Student: The target is a dinitrogenase iron-molybdenum cofactor biosynthesis domain-containing protein: MIEKYSFGAIVIDGKEYNYDVEVRWTGEILKWQRKEGHVVDIEDVERAVEQNPDTIIIGTGAFGVCKVKKDCQEFIEKKGIKLVIDNTEKAIKIFNDLLQKLAKEEQEGKIIGLFHLTC

The starting design is an 84-residue minibinder: QKLYIMPGGLIVNEKELKILITFGDTLAYLLKEKDFDGAKRMIKGLRKAAKNDKDPSVRKQSRYFLRVMEKIPELKSVFEELAQ

Predicted starting complex, target first:
Amino acid sequence: MIEKYSFGAIVIDGKEYNYDVEVRWTGEILKWQRKEGHVVDIEDVERAVEQNPDTIIIGTGAFGVCKVKKDCQEFIEKKGIKLVIDNTEKAIKIFNDLLQKLAKEEQEGKIIGLFHLTC
Amino acid sequence: QKLYIMPGGLIVNEKELKILITFGDTLAYLLKEKDFDGAKRMIKGLRKAAKNDKDPSVRKQSRYFLRVMEKIPELKSVFEELAQ
């Protein structure tokens, strides 16, 4: 569960992160780096795709300025992975809502959130 | 705590300077790519942050950076569109 988000900061399981994060359904939290700071390309999502998730949720920054390239979107979708893209505040709400729904319905789901925390 | 003096006399600490550098890097990218739709989103986001962000430092720096952007000739038409 993601507890809090503000510009440049995210709190997960009682710990604050001040860098972009990959958050996995396993509870694993990794630093998320991109080749270009304002773009999400295929190479920036390969690590997440290799985990074979059901859903990838991408937060494009506080102002929604970061762009997920079209070919990157197609790459993810061709793998059969559901893709959600929104500004980071909304993306976090979707991530938490989906986790809560799966837990309440006692369903398994493999969700990865990729969150850009600034603009 | 170390303090920095910005153009126009604004005094900021290290946290606030990092916020401004992030805004500056983003704007530089948008101008380089001529991404004026992105610039519109950035202006709208900064306006919202200036009013509503929980962090006073983000509110203050958002207000300051909007004034910086208003002086950039390449963005004049973007601000004019948003005023309509």

How does it sit?

Tutor: It faces the target's loops. On binder helix 1, Thr22 rests against target Thr118, Phe23 against Phe7, Phe63 and Cys119, and Thr26 hydrogen-bonds to the Cys119 backbone. Helix 2 lays Met42 and Leu46 on target Phe63, while the binder's loop residue Asp35 forms a salt bridge with target Lys67. These structures, and every effect on binding we discuss, come from a model's predictions rather than from measurements.

Student: The first trial is Phe23Tyr + Leu46Asn. Both original residues contact target Phe63, and Phe23 also reaches Phe7 and Cys119.

Tutor: The pair is predicted to be very harmful, and the binder has no reliable placement. Both substitutions bring polar groups to a hydrophobic patch, where burying them is probably costly.

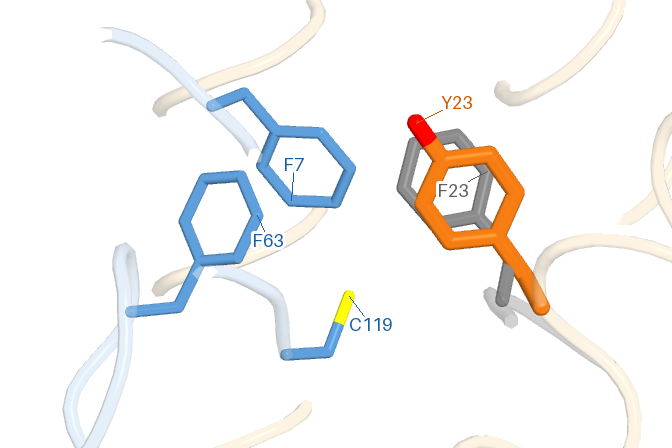
Phe23Tyr beside target Phe7, Phe63 and Cys119, with the old side chain gray, the new one orange and target residues blue. Only one of the repeated predictions is pictured each time, with dashes for its possible hydrogen bonds; the text counts only contacts that most of the models share.

Student: What about Ile19Val + Met42Gln + Gly45Ser? Ile19 grazes target Phe7; on helix 2, Met42 rests on target Phe63 and Gly45 skims it.

Tutor: It comes out far behind in the prediction. The binder sits differently, and none of these positions keeps a lasting contact. Added polarity around Phe63 may be responsible.

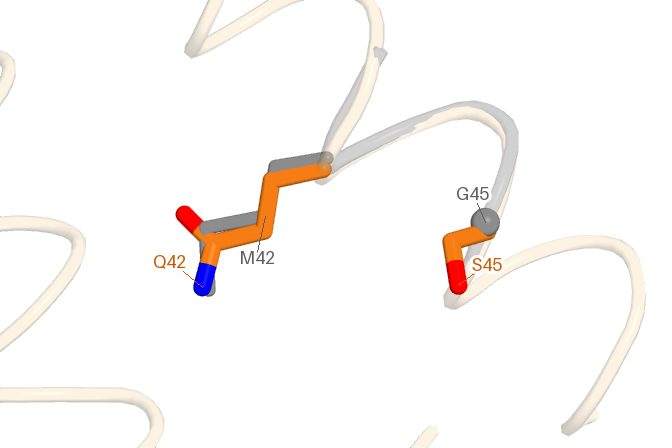
Met42Gln and Gly45Ser, with the designs superimposed.

Student: And Leu30Ser + Asp35Gly + Leu46Phe? The original residues meet target Val65, Lys67 and Phe63, respectively.

Tutor: These are predicted to destabilize the complex severely, leaving its arrangement uncertain. Serine offers less hydrophobic surface, glycine may loosen the loop, and phenylalanine may crowd Phe63. Their effects can't be separated.

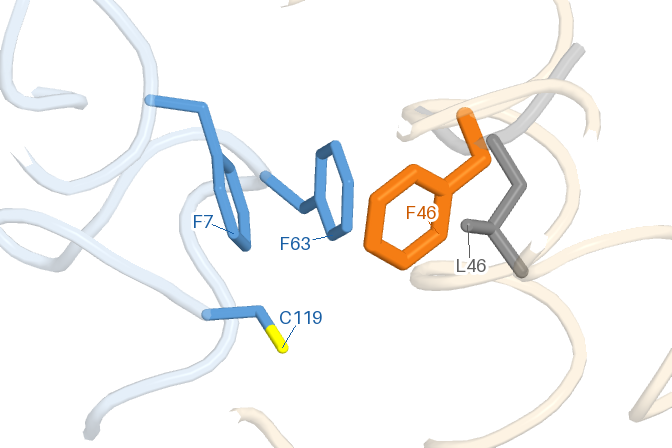
Leu46Phe overlaid on the earlier pose, with target Phe7, Phe63 and Cys119.

Student: Met42Thr + Leu46Ile changes both helix 2 residues lying on target Phe63.

Tutor: That is predicted to be tolerated, with no clear gain, so the starting design remains the baseline. Both branched side chains still contact Phe63, apparently well enough, although binder Arg41 loses its hydrogen bond to the target's Gly64 backbone.

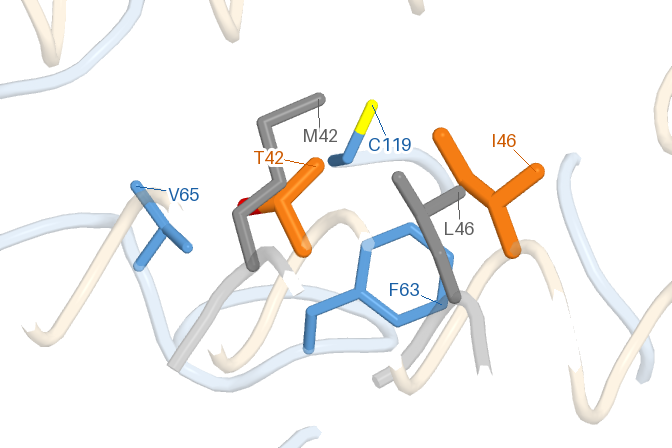
Met42Thr and Leu46Ile with target Phe63, Val65 and Cys119.

Student: How does Phe23Trp + Leu30Tyr fare? Phe23 spans target Phe7, Phe63 and Cys119, and Leu30 covers Val65.

Tutor: It is predicted to be highly damaging. Trp23 keeps only Phe63, while Tyr30 reaches target Lys67 and hydrogen-bonds to the Gly64 backbone. The larger rings seem to displace the binder, and its Thr26 loses hold of Cys119.

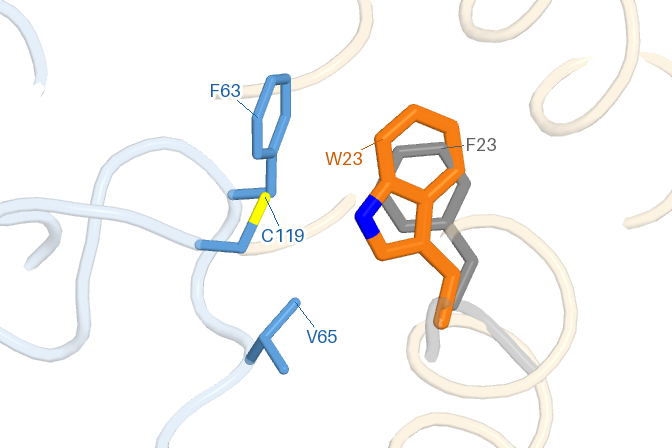
Phe23Trp near target Phe63, Val65 and Cys119, with the designs superimposed.

Student: Take Phe23Leu + Asp35Gly, replacing the ring among target Phe7, Phe63 and Cys119 and the charged partner of Lys67.

Tutor: The prediction puts it well behind. The binder adopts another orientation, with neither position in sustained contact. A smaller side chain, a more flexible loop or both could explain that.

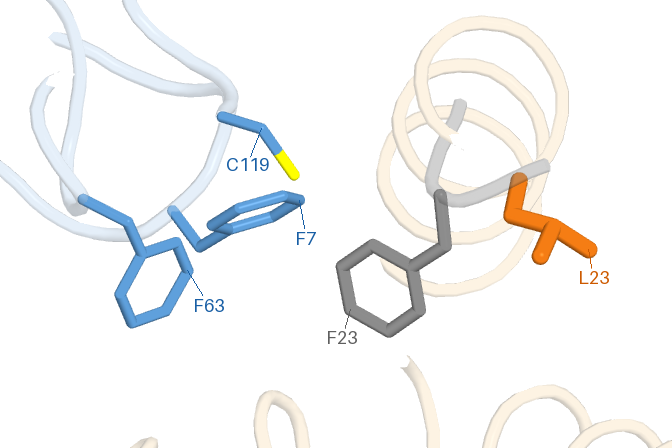
Phe23Leu with target Phe7, Phe63 and Cys119.

Student: What of Ile19Met + Gly45Asp + Ala49Trp? Ile19 and Gly45 brush target Phe7 and Phe63, respectively; Ala49, on helix 2, has no regular partner.

Tutor: Together they are predicted to be very harmful, and no dependable pose emerges. A charge beside Phe63 is a plausible cause, as is tryptophan's bulk.

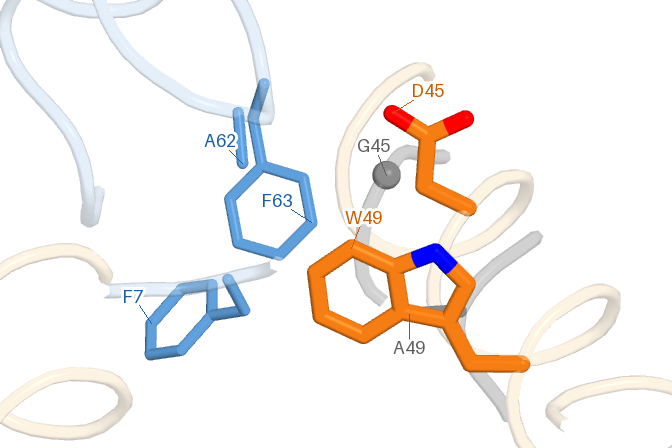
Ala49Trp and Gly45Asp with target Phe7, Ala62 and Phe63.

Student: Now Phe23Leu + Lys54Pro. Phe23 again has its target neighbors Phe7, Phe63 and Cys119, while Lys54 lies in a loop, clear of the target.

Tutor: This is predicted to be helpful and becomes the baseline. Leu23 retains Phe7 and Phe63. Elsewhere, binder Arg41 gains a hydrogen bond to the Phe63 backbone, and Val58 leaves Phe7. Pro54 makes no lasting contact but might stiffen its loop. Since leucine is acceptable here, suspicion for the earlier pair shifts toward Asp35Gly.

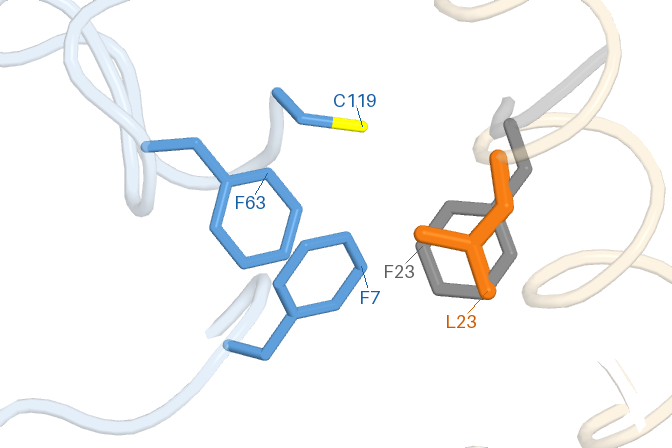
Phe23Leu among target Phe7, Phe63 and Cys119.

Student: Ala49Met + Asp53Tyr + Val58Ile alters helix 2, the following loop and helix 3. None of these residues consistently touches the target in the baseline.

Tutor: The trio is predicted to stabilize the complex, and all three carry forward. Met49 lies against target Phe7 and Phe63, Tyr53 meets Ser6 and hydrogen-bonds to the Phe7 backbone, and Ile58 contacts Phe7. Binder Ile19 and Leu23 give up Phe7, but the new coverage of that ring probably more than compensates.

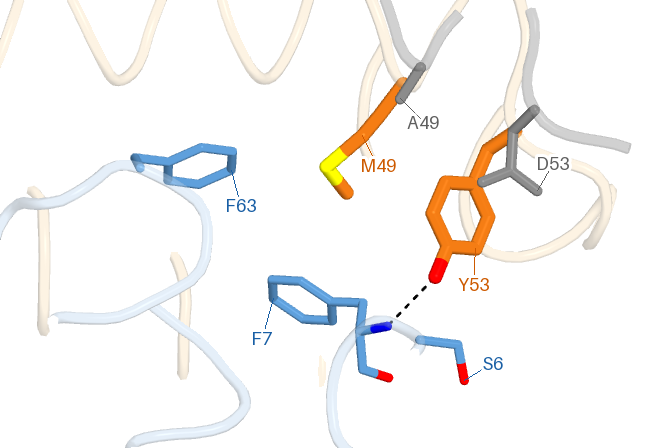
Ala49Met and Asp53Tyr with target Ser6, Phe7 and Phe63.

Student: What happens with Thr22Gln + Leu30Phe + Gly45Val? Thr22 sits against target Thr118, Leu30 against Val65, and Gly45 just reaches Phe63.

Tutor: It falls far behind in the prediction. Gln22 moves to target Cys119, and both Phe30 and Val45 contact Phe63. However, binder Thr26 loses its hydrogen bonds to target His38 and the Cys119 backbone, suggesting that the extra bulk disturbs the fit.

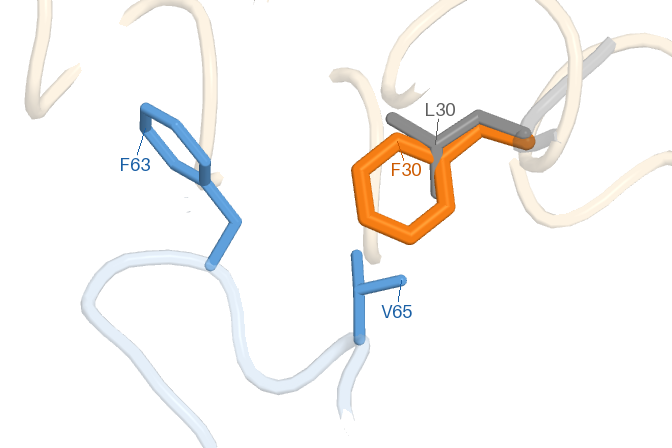
Leu30Phe beside target Phe63 and Val65, with the designs superimposed.

Student: Consider Tyr29Lys + Leu30Ile on helix 1. Both original residues contact target Val65, and Tyr29 also leans on His38.

Tutor: The effect is predicted to be strongly damaging. The binder slides: Lys29 forms a salt bridge with target Glu89, Ile30 only grazes Phe7, and Thr22 leaves target Thr118. The new charge pair seems a poor replacement for tyrosine's broad ring.

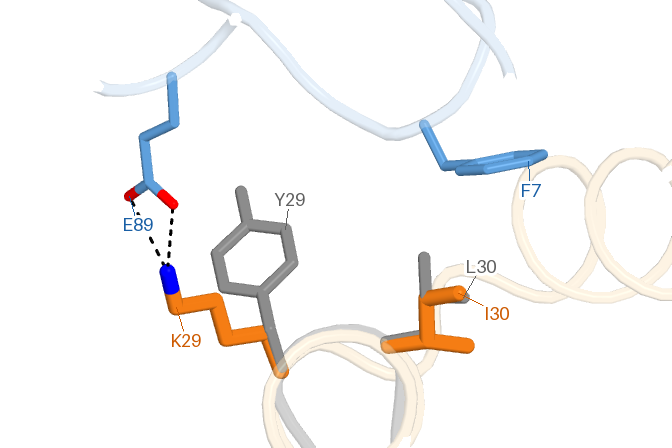
Tyr29Lys and Leu30Ile with target Phe7 and Glu89, the designs superimposed.

Student: And Arg41Leu + Met42Phe? Arg41 hydrogen-bonds to the target backbone at Phe63 and Gly64 but lies near the similarly charged Lys67. Met42 contacts Phe63.

Tutor: It is predicted to be harmless, though no improvement. Leu41 makes only glancing contacts, while Phe42 meets target Phe63 and Cys119. Reduced repulsion and added packing may offset the lost hydrogen bonds.

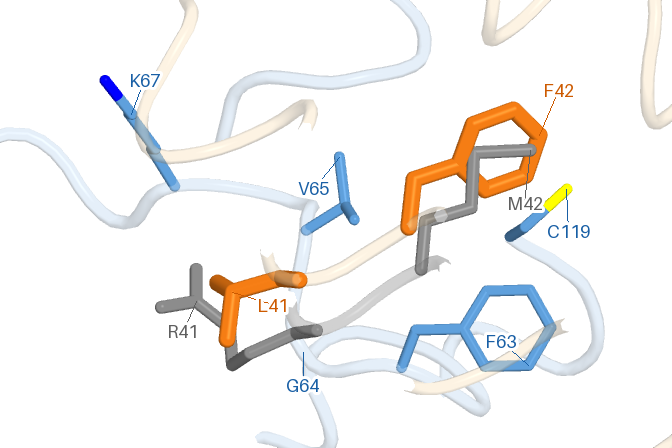
Arg41Leu and Met42Phe with target Phe63, Gly64, Val65, Lys67 and Cys119.

Student: How about Leu30Ile + Met49Lys + Ile58Met? Leu30 contacts target Val65, Met49 bridges Phe7 and Phe63, and Ile58 meets Phe7.

Tutor: The prediction has it roughly level, so the baseline stays. Ile30 keeps Val65, Met58 keeps Phe7, and Lys49 retains Phe63, presumably through its hydrocarbon stem. That makes Tyr29Lys the likelier problem in its pairing with Leu30Ile.

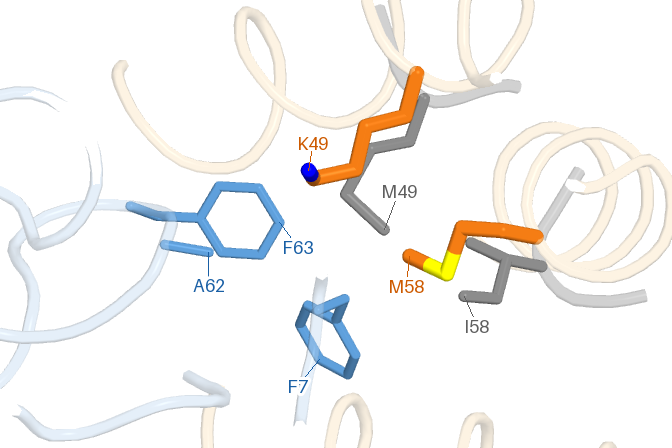
Met49Lys and Ile58Met with target Phe7, Ala62 and Phe63.

Student: Asp35Trp + Arg41Trp replaces the salt bridge to target Lys67 and the hydrogen bonds to the Phe63 and Gly64 backbone.

Tutor: This is predicted to be tolerated, without displacing the baseline. Trp35 lies against target Val65 and Lys67, and Trp41 against Gly64. Packing can apparently stand in for the salt bridge, whereas glycine at 35 supplies neither.

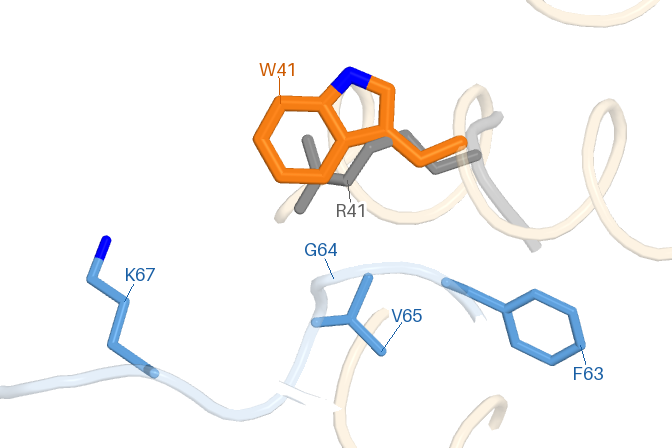
Arg41Trp with target Phe63, Gly64, Val65 and Lys67.

Student: What does Thr22Asn + Ile58Trp do? The original residues rest on target Thr118 and Phe7, respectively.

Tutor: It is predicted to destabilize the complex greatly. Both contacts survive, and Asn22 even adds a hydrogen bond to Thr118. But binder Thr26 loses its bond to the Cys119 backbone and Tyr29 leaves target Val65, so either substitution may be nudging helix 1 out of place.

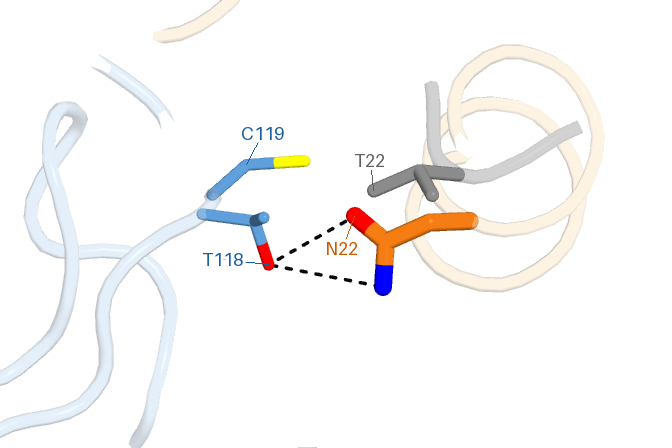
Thr22Asn with target Thr118 and Cys119.

Student: Then Thr26Trp + Arg41Asn + Gly45Ile. Thr26 touches target Val65 and hydrogen-bonds to His38 and Cys119; Arg41 bonds to the Phe63 and Gly64 backbone, and Gly45 skims Phe63.

Tutor: A large loss is predicted: the set is damaging. Trp26 keeps threonine's neighbors without its hydrogen bonds, Asn41 disengages, and Ile45 presses on Phe63. The binder shifts, breaking the salt bridge to target Lys67. Crowding at 26 or 45 is plausible.

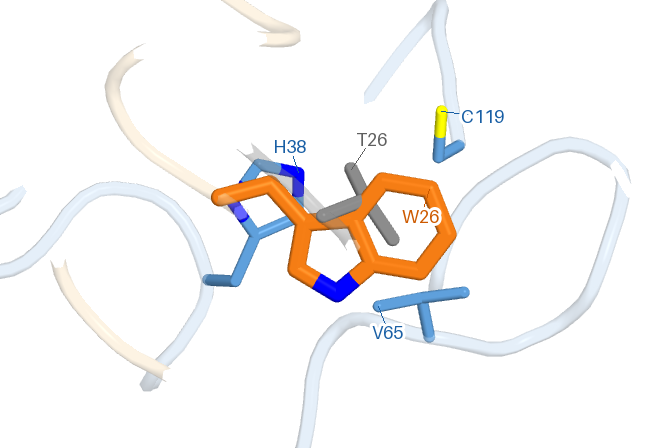
Thr26Trp with target His38, Val65 and Cys119.

Student: And Thr22Val + Gly45Trp + Leu46Tyr? Thr22 contacts target Thr118, while Leu46 and, faintly, Gly45 touch Phe63.

Tutor: It comes out far behind in the prediction, with no trustworthy pose. Adjacent large rings may not fit against Phe63, though valine's contribution is unknown.

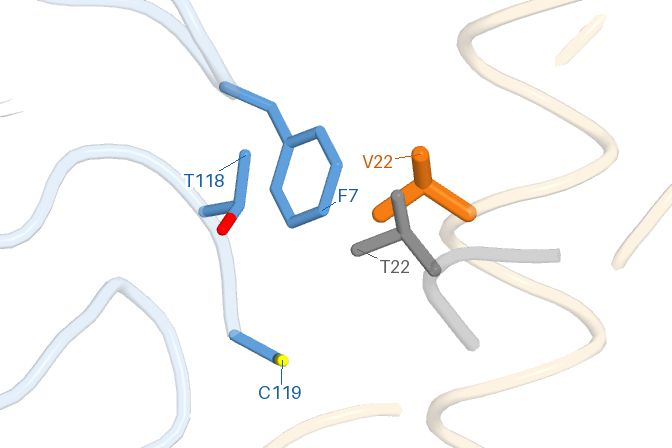
Thr22Val with target Phe7, Thr118 and Cys119.

Student: What about Ile19Thr + Arg41Lys? Ile19 has no persistent contact now, and Arg41 still bonds to the target's Phe63 and Gly64 backbone near Lys67.

Tutor: The pair is predicted to be advantageous and becomes the baseline. Thr19 brushes target Phe7, Lys41 rests on Val65, and Leu23 gains packing against Phe63. Yet arginine's hydrogen bonds disappear, as does the one from binder Thr26 to target His38, so the contacts don't readily explain the gain.

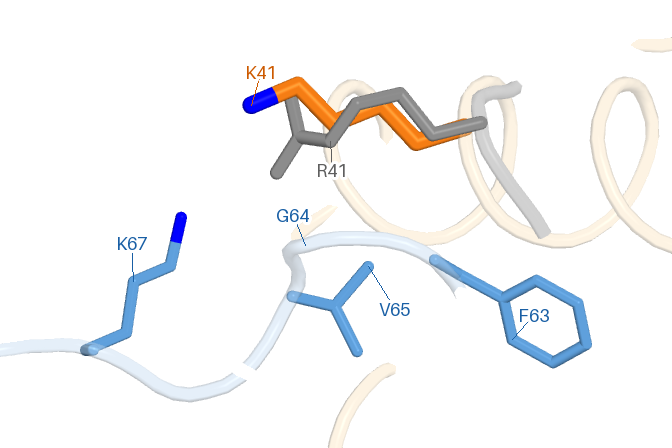
Arg41Lys with target Phe63, Gly64, Val65 and Lys67.

Student: Which design is best overall?

Tutor: That one, carrying Ile19Thr + Phe23Leu + Arg41Lys + Ala49Met + Asp53Tyr + Lys54Pro + Val58Ile. It comes out far ahead of the start in the prediction, with a confidently modelled interface.

Its sequence is: QKLYIMPGGLIVNEKELKTLITLGDTLAYLLKEKDFDGAKKMIKGLRKMAKNYPDPSIRKQSRYFLRVMEKIPELKSVFEELAQ

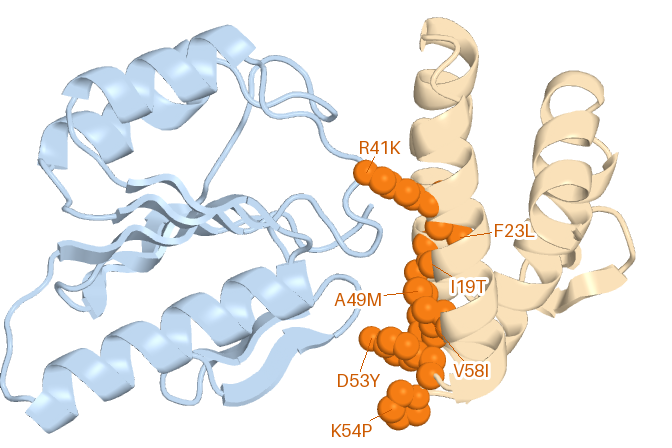
The final complex, with the target pale blue, the binder pale orange and side chains that differ from the start as orange spheres.

Student: So what does this target want from a binder?

Tutor: The predictions favor flexible, moderately sized hydrophobic side chains around the target's Phe63 and Phe7. Binder Leu23, Met42, Leu46 and Met49 cover Phe63, with Met49 also reaching Phe7 and Tyr53 bonding to its backbone. Positions 42 and 49 allow some variety.

On helix 1, they favor Thr22 against target Thr118, Thr26 hydrogen-bonded to the Cys119 backbone, Tyr29 against His38, and leucine or isoleucine at 30. Near target Val65 and Lys67, the best design uses Lys41 and Asp35, although tryptophans are tolerated there.

They disfavor sets that replace Gly45 or Thr22, put glycine at 35, bring asparagine to 46, or place large rings at 26, 30 or 46. Because those substitutions always come with others, individual blame remains an inference. Above all, the predictions favor added packing that leaves the pose and Thr26's backbone hydrogen bond intact.